# Antibody recognition of a mannose receptor lectin domain

The target was a C-type lectin domain of mouse macrophage mannose receptor 1.

Target sequence: LTGILYQINSKSALTWHQARASCKQQNADLLSVTEIHEQMYLTGLTSSLSSGLWIGLNSLSVRSGWQWAGGSPFRYLNWLPGSPSSEPGKSCVSLNPGKNAKWENLECVQKLGYICK

Starting antibody Fv, with VH and VL each numbered sequentially: VH: EVQLVESGGGLVQPGGSLRLSCAASGFTLDDFMMDWVRQAPGKGLEWVADVHSQVNLKIYNQRFKGRFTLSVDRSKNTLYLQMNSLRAEDTAVYYCARNSDDDAPLLYWGQGTLVTVSS VL: DIQMTQSPSSLSASVGDRVTITCKASQDIDGALAWYQQKPGKAPKLLIYSSYKLETGVPSRFSGSGSGTDFTLTISSLQPEDFATYYCQQALEAPYTFGQGTKVEIK

Folding the sequences together gives this model.
């Protein structure tokens, strides 16, 4: 057992960067999802929620494309159909419980709940 | 109606300390990011720090490294800025501000309180 | 830290003029830019956020544009009440730095 702890902050609305800082101050980072079993668990864990939640996926580095904030390899995909949008400025990613916990890129200054790992 | 009222400013000698207060009304302080911003006389705006007390998030401008600390008294719906080791360059009007629910950063501002650091 | 540079530092204009103020970020801020108006002795007032979104109650003669690093505040037809100092602020990540300000004076 790895002892992975997930913290879901569904009632506090923070920008992506503020959410990440909150996680870091708790010795965690924003959620990374590295494999399907983890995604399935999170889908279940968030199933009673309806609002999007920040996760660690971002494209803030110009040359890196999509990356996890904590440095995990980006290999597993779970995009909402039609995502990621190519629209400029949508560099941060939410997990969407009301859409089967699929991912969508959004403007990083939107204020959402978030998941720490 | 949202209101923010700063207090606690005044004259203090270099090396001294001062605690500023921001009394909030019309909303629960815990629910929002709350900011301090200062403005030296005749100068521009400078971001100092912010806090979201519900998740215990505090972020400081590193320019003030360790000299300023935030605290919140939830029972009084009041934000505090403790300023220590004050220097002449800390002379400024200090504003308390609240973020909005949406993308807007500093939507509501108080009137400011003047801190003067002078021998 | 992300540096915000405003141009010009000051300008003189007549009522009815189109006024343009620019703000440049030292790195990509993803459109996370706010514009504030400040009159002497008063707290700043939010005008524009997210580069282009007009705050409630702000006259439509104010508009914002830009993304990435280059941003513009435009006043399409300057009015007497618009003489003030204007500040941009990047709102992407702390420290949430402001530009040095642009003073708009009546000619």
């Amino acid at each position: 057992l790895t002892g992975i702890l997930y913290q879901i902050n569904s009632k506090s609305a923070l920008t992506w960067h503020q959410a990440r800082a909150s996680c870091k101050q708790q010795n965690a980072d924003l959620l990374s999802v590295t494999e399907i079993h983890e995604q399935m668990y999170l889908t279940g864990l968030t199933s009673s929620l309806s609002s999007g939640l920040w996760i660690g996926l971002n494209s803030l580095s110009v040359r890196s494309g999509w990356q996890w904030a904590g440095g995990s390899p980006f290999r597993y995909l779970n995009w909402l159909p039609g995502s990621p949008s190519s629209e400029p400025g949508k560099s941060c990613v939410s997990l969407n419980p009301g859409k089967n916990a699929k991912w969508e890129n959004l403007e990083c200054v939107q204020k959402l709940g978030y998941i720490c790992k | 109606e949202v209101q923010l009222v700063e207090s606690g400013g005044g004259l203090v000698q270099p090396g001294g300390s001062l605690r500023l207060s921001c009394a909030a009304s019309g909303f629960t302080l815990d629910d929002f990011m709350m900011d301090w911003v200062r403005q030296a006389p005749g100068k521009g705006l400078e971001w100092v720090a912010d806090v979201h007390s519900q998740v215990n998030l505090k972020i400081y401008n590193q320019r003030f490294k360790g000299r300023f600390t935030l605290s919140v008294d939830r029972s009084k719906n009041t934000l505090y800025l403790q300023m220590n080791s004050l220097r002449a360059e800390d002379t400024a009007v200090y504003y308390c501000a609240r973020n909005s629910d949406d993308d807007a950063p500093l939507l509501y501002w108080g009137q400011g309180t003047l801190v003067t650091v002078s021998s | 830290d992300i540096q915000m540079t405003q141009s010009p530092s000051s300008l003189s204009a007549s009522v009815g003029d189109r006024v343009t103020i620019t703000c440049k970020a030292s790195q990509d801020i993803d459109g996370a830019l706010a514009w504030y108006q400040q009159k002497p002795g008063k707290a700043p007032k939010l005008l524009i956020y997210s580069s282009y979104k007009l705050e409630t109650g702000v006259p439509s003669r104010f508009s914002g544009s830009g993304s990435g690093t280059d941003f513009t505040l435009t006043i399409s037809s300057l009015q007497p009440e618009d003489f003030a100092t204007y500040y941009c602020q990047q709102a992407l990540e702390a420290p949430y730095t402001f530009g040095q300000g642009t003073k708009v004076e009546i000619k």

All structures and effects described here were computed, and none was measured.

## CDR-H2 and the target helix

The first trial introduced VH L57E. Leu57 had rested against Gln18, Ala21 and Ser22 on a target helix. The mutation was predicted to diminish binding sharply, and the antibody could no longer be placed reliably. A carboxylate probably suited this patch poorly, since burying a charge carries a desolvation cost.

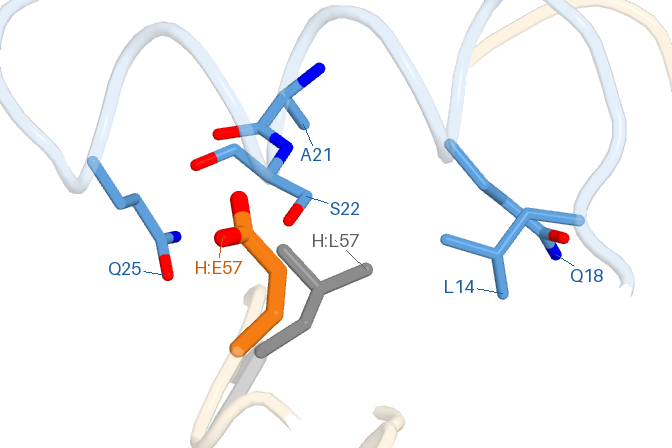
VH L57E laid onto the parent pose near target Gln18, Ala21 and Ser22, with the old side chain gray, the new one orange and target residues blue. Each close-up shows one of several predicted models, with close polar atoms joined by dashes; a bond that most other predictions lack is treated as absent in the text.

Trial 2 paired VH L57Y, at the same helix contact, with VH D101I in CDR-H3, where Asp101 had only grazed target Lys111. Predicted binding fell steeply, leaving no dependable pose. Tyrosine may have been too bulky for the helix surface, although either mutation could have been responsible.

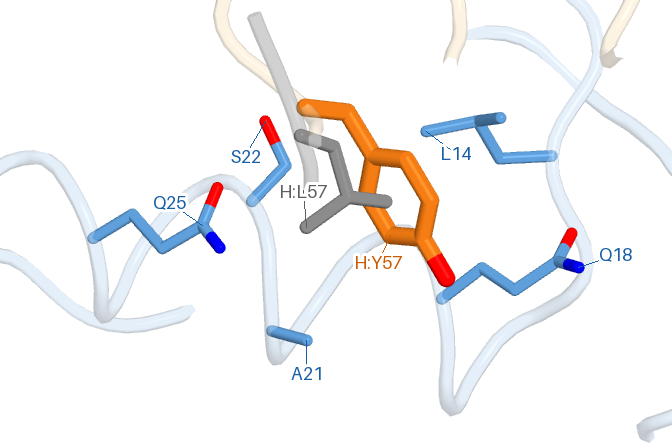
VH L57Y beside target Gln18, Ala21 and Ser22.

## CDR-L1 and the CDR-H3 contact with target Lys111

Trial 3 made VL L33V, at a residue with no lasting target contact. This was predicted to boost binding, and the variant became the parent sequence. Val33 made no steady contact either, so the contacts did not explain the gain.

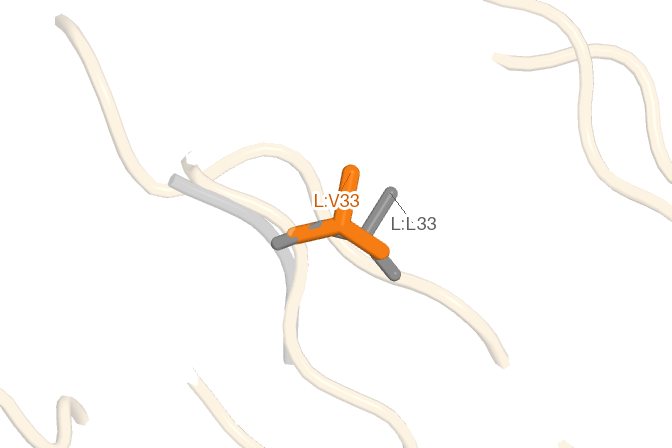
VL L33V, with no target residue near enough to draw.

Trial 4 combined VH N99Q and VH D103S. Asn99 had hydrogen-bonded to target Lys111, while Asp103 lay against target Val109, close to the like charge of Glu107. The pair was predicted to boost binding and was carried forward. Gln99 bonded to both Lys111 and target Gln18, which also gained a bond from VL Tyr96. Ser103 took up a backbone hydrogen bond with Lys111 as VH Asp102 and Ala104 lost theirs. Glutamine's longer reach, relief of charge repulsion, or both may have helped.

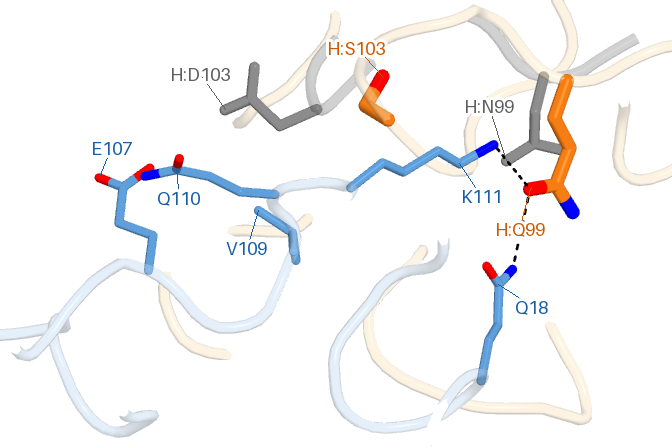
VH N99Q and D103S among target Gln18, Glu107, Val109 and Lys111.

In trial 5, VH S100A altered a residue that held target Lys111 through a backbone hydrogen bond. Predicted binding was essentially unchanged, and the parent sequence stayed. Ala100 kept the bond, suggesting that the serine hydroxyl was dispensable.

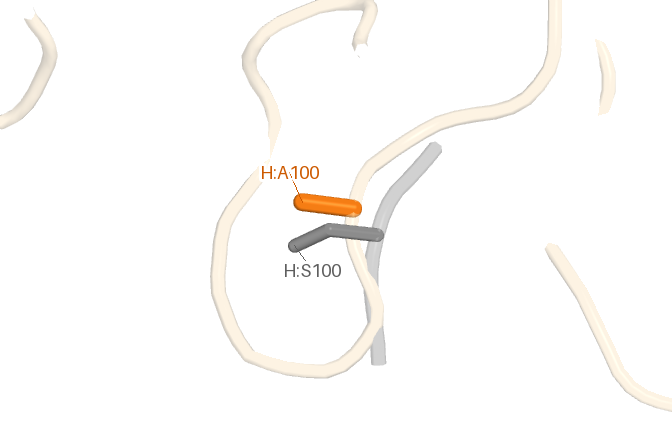
VH S100A, with no target residue drawn.

## CDR-L3 and the heavy-chain margins

Trial 6 joined VH D101Y to VL L92E. Asp101 had brushed target Lys111, and Leu92 had leaned on target His17. Together they were predicted to diminish binding. Tyr101 reached target Ala13, and Glu92 added hydrogen bonds to His17 while staying against it, but VL Tyr96 lost its bond to target Gln18. The new contacts perhaps failed to repay that loss and the cost of desolvating glutamate.

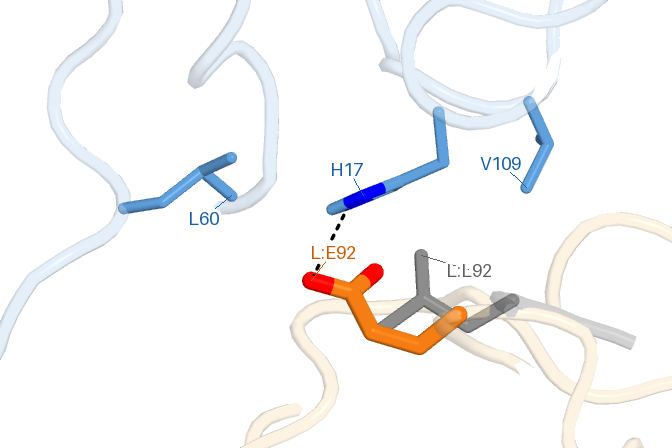
VL L92E near target His17, Leu60 and Val109.

VH V55E and VH S100G came together in trial 7. Val55 had skimmed target Asn9, Ser12, Leu14, Ser22 and Tyr114, and Ser100 had its backbone bond with target Lys111. The predicted effect was neutral, so neither was kept. Glu55 hydrogen-bonded to Ser12 and Tyr114, and Gly100 preserved the backbone bond. However, VH Ser103 traded its Lys111 bond for contact with target Val109, and VL Tyr96 released target Gln18. Gains and losses may have cancelled.

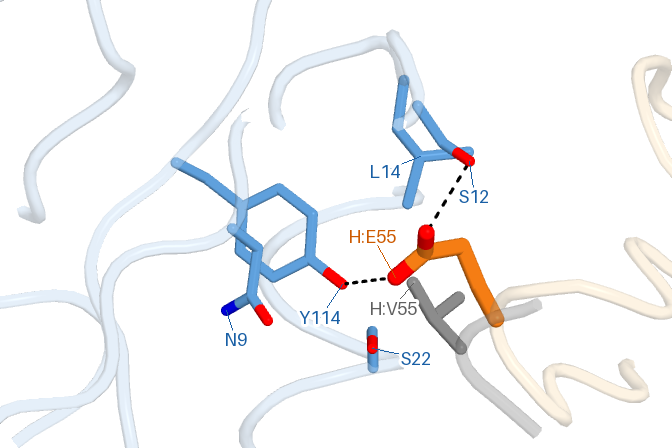
VH V55E near target Ser12, Leu14 and Tyr114.

Trial 8 tested VH F32Y in CDR-H1, where Phe32 had no persistent target contact. Binding was predicted to remain about the same, and the mutation was dropped. Tyr32 also stayed clear of the target, presumably leaving its hydroxyl without a partner there.

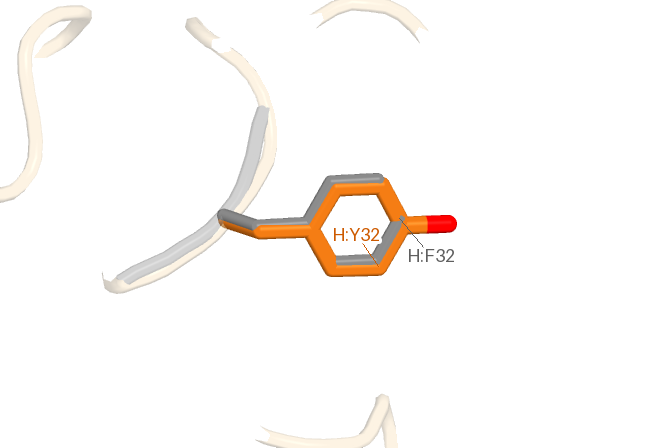
VH F32Y, with no target residue within drawing distance.

## CDR-H3 around target Lys111

Trial 9 introduced VH Q99W and VH D102K. Gln99 had bonded to target Gln18 and Lys111, whereas Asp102 lay loosely along target Val109, Gln110 and Lys111. The combination was predicted to boost binding and became the parent sequence. Trp99 lay against Lys111, and backbone hydrogen bonds to that lysine formed at VH Lys102 and Ala104 while the one at Ser103 disappeared. VL Asp30 also gained contact with target Leu60. An indole ring can cover lysine's aliphatic stem, and removing an acid may have suited a surface bearing Glu107, but the two contributions were not separated.

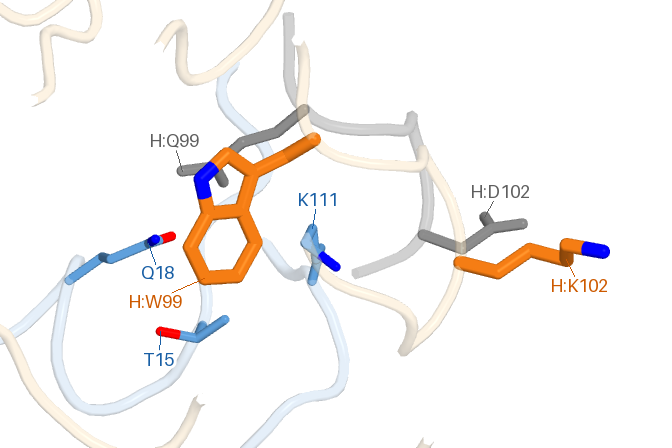
VH Q99W and D102K with target Thr15, Gln18 and Lys111.

## CDR-H2 and the light-chain flank

Trial 10 paired VH H52F with VL G31V. His52 had sat against target Leu14, and Gly31 had no stable contact. The pair was predicted to diminish binding greatly. Phe52 touched both Leu14 and target Ser12, Val31 grazed target Glu107, and VH Leu57 reached target Gln25. Meanwhile VH Met33 left Leu14, and VL Asp30 lost its contact with target Leu60 and its bond to Ser91. Added bulk at either site may have shifted the antibody.

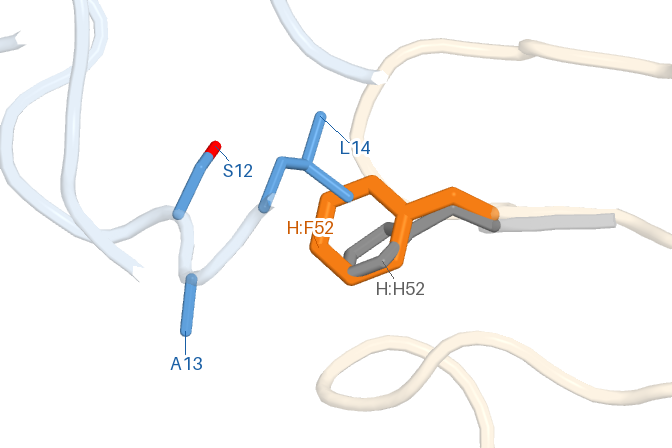
VH H52F beside target Ser12, Ala13 and Leu14.

Trial 11 made VH L57I and VH S103Y, replacing the leucine on the target helix and a serine that lightly met target Glu107 and Val109 through Lys111. A large drop in binding was predicted, with no trustworthy pose. Isoleucine's branching near the backbone may have fitted the helix poorly, or tyrosine may have crowded CDR-H3.

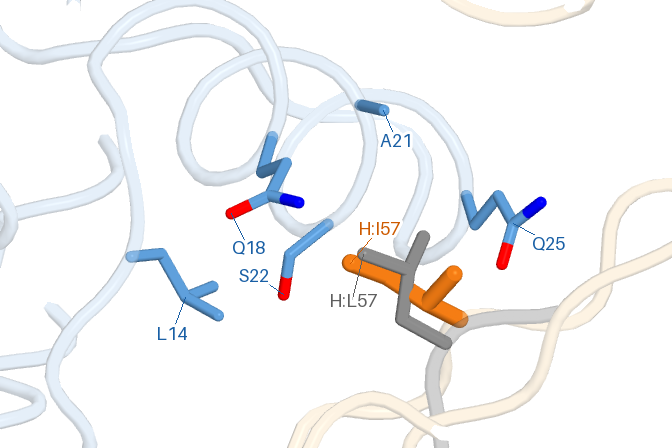
VH L57I facing target Gln18, Ala21 and Ser22.

In trial 12, VH I59Y accompanied VL K53A. Ile59 had just reached target Ala21, and Lys53 had formed a salt bridge with target Glu107. This variant was predicted to diminish binding severely, and its placement was uncertain. Alanine could not supply the salt bridge, a plausible cause, though a larger residue beside the helix might also have interfered.

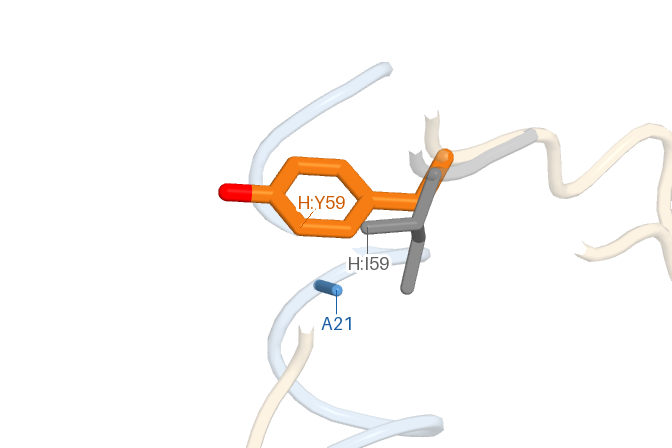
VH I59Y next to target Ala21.

## The surface around target Glu107 and Val109

Trial 13 combined VH S103D with VL D30G. Ser103 had bordered target Glu107 and Val109 through Lys111, while Asp30 had touched target Leu60 and Gly89 and hydrogen-bonded to Ser91. The mutations were predicted to diminish binding. Asp103 again put negative charge beside Glu107, the VL Lys53 salt bridge was lost, and Gly30 held no steady contact. Both repulsion and the missing Asp30 contacts were plausible causes.

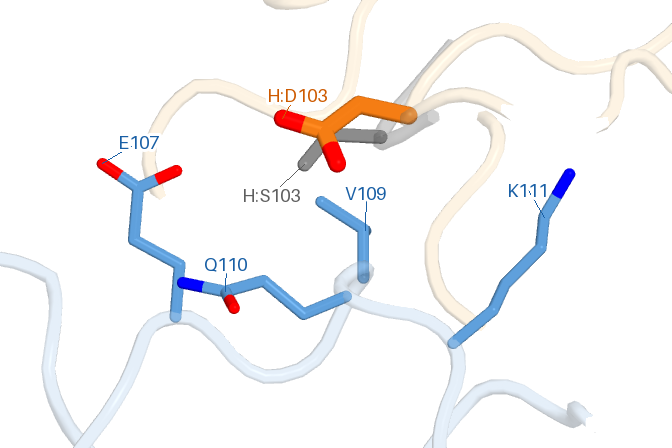
VH S103D near target Glu107, Val109, Gln110 and Lys111.

Trial 14 changed only VL Ala32, which had been in marginal contact with target Val109. A32L was predicted to diminish binding drastically, and no reliable complex emerged. The space there was probably too tight for leucine, despite its nonpolar neighbor.

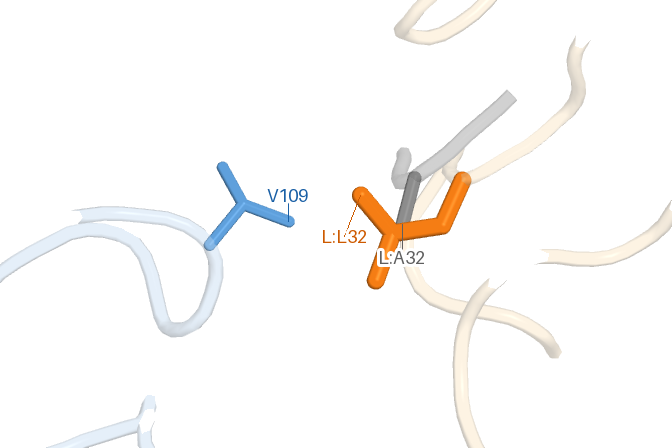
VL A32L beside target Val109.

Trial 15 made VH W99E and VH S103N. Trp99 had covered target Lys111, and Ser103 had only slight contacts around target Val109. Predicted binding hardly moved, and the parent sequence was retained. Glu99 formed a salt bridge with Lys111 and a hydrogen bond with target Gln18, while Asn103 settled against Val109. VL Asp28 paired with target Arg63 and VL Glu93 bonded to target His17, but VH Ala104 lost its Lys111 bond. Charge pairing may have substituted for aromatic packing.

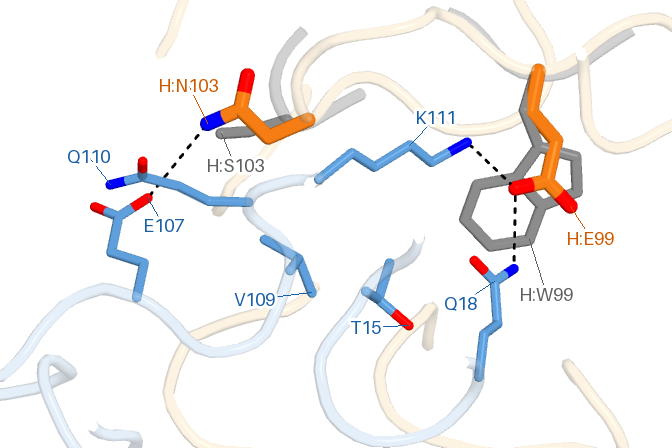
VH W99E and S103N among target Gln18, Val109 and Lys111.

## The assembled interface

The best design came from trial 9 and carried VL L33V with VH N99W, D102K and D103S. It was predicted to bind far better than the starting antibody, with a confidently modelled interface.

Final sequence: VH: EVQLVESGGGLVQPGGSLRLSCAASGFTLDDFMMDWVRQAPGKGLEWVADVHSQVNLKIYNQRFKGRFTLSVDRSKNTLYLQMNSLRAEDTAVYYCARWSDKSAPLLYWGQGTLVTVSS VL: DIQMTQSPSSLSASVGDRVTITCKASQDIDGAVAWYQQKPGKAPKLLIYSSYKLETGVPSRFSGSGSGTDFTLTISSLQPEDFATYYCQQALEAPYTFGQGTKVEIK

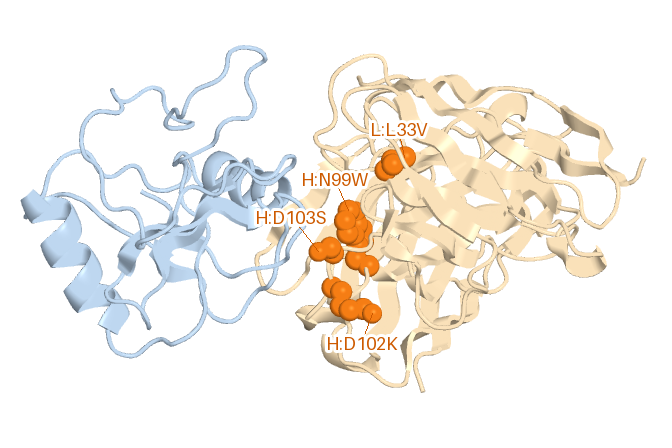
The final complex, with the target pale blue, the antibody pale orange and side chains that differ from the start as orange spheres.

The predictions favored a CDR-H3 gathered around target Lys111, with backbone hydrogen bonds at VH 100, 102 and 104. Tryptophan or glutamate served at VH 99, and serine, alanine or glycine at VH 100. Near target Glu107, they favored designs with a small neutral residue at VH 103 and lysine at VL 53.

On the target helix, every design lacking VH Leu57 fared much worse, although only glutamate was tested alone. The best design also kept VH Met33 and His52 against target Leu14, VL Leu92 against His17, and hydrogen bonds from VL Asp30 to Ser91 and VL Tyr96 to Gln18. Valine was preferred to leucine at VL 33, away from the target.

The predictions argued against an acid at VH 57 and bulk at VL 32. Less certainly, because the mutations came in pairs, they disfavored aspartate at VH 103 and larger residues at VH 52, VH 59 and VL 31.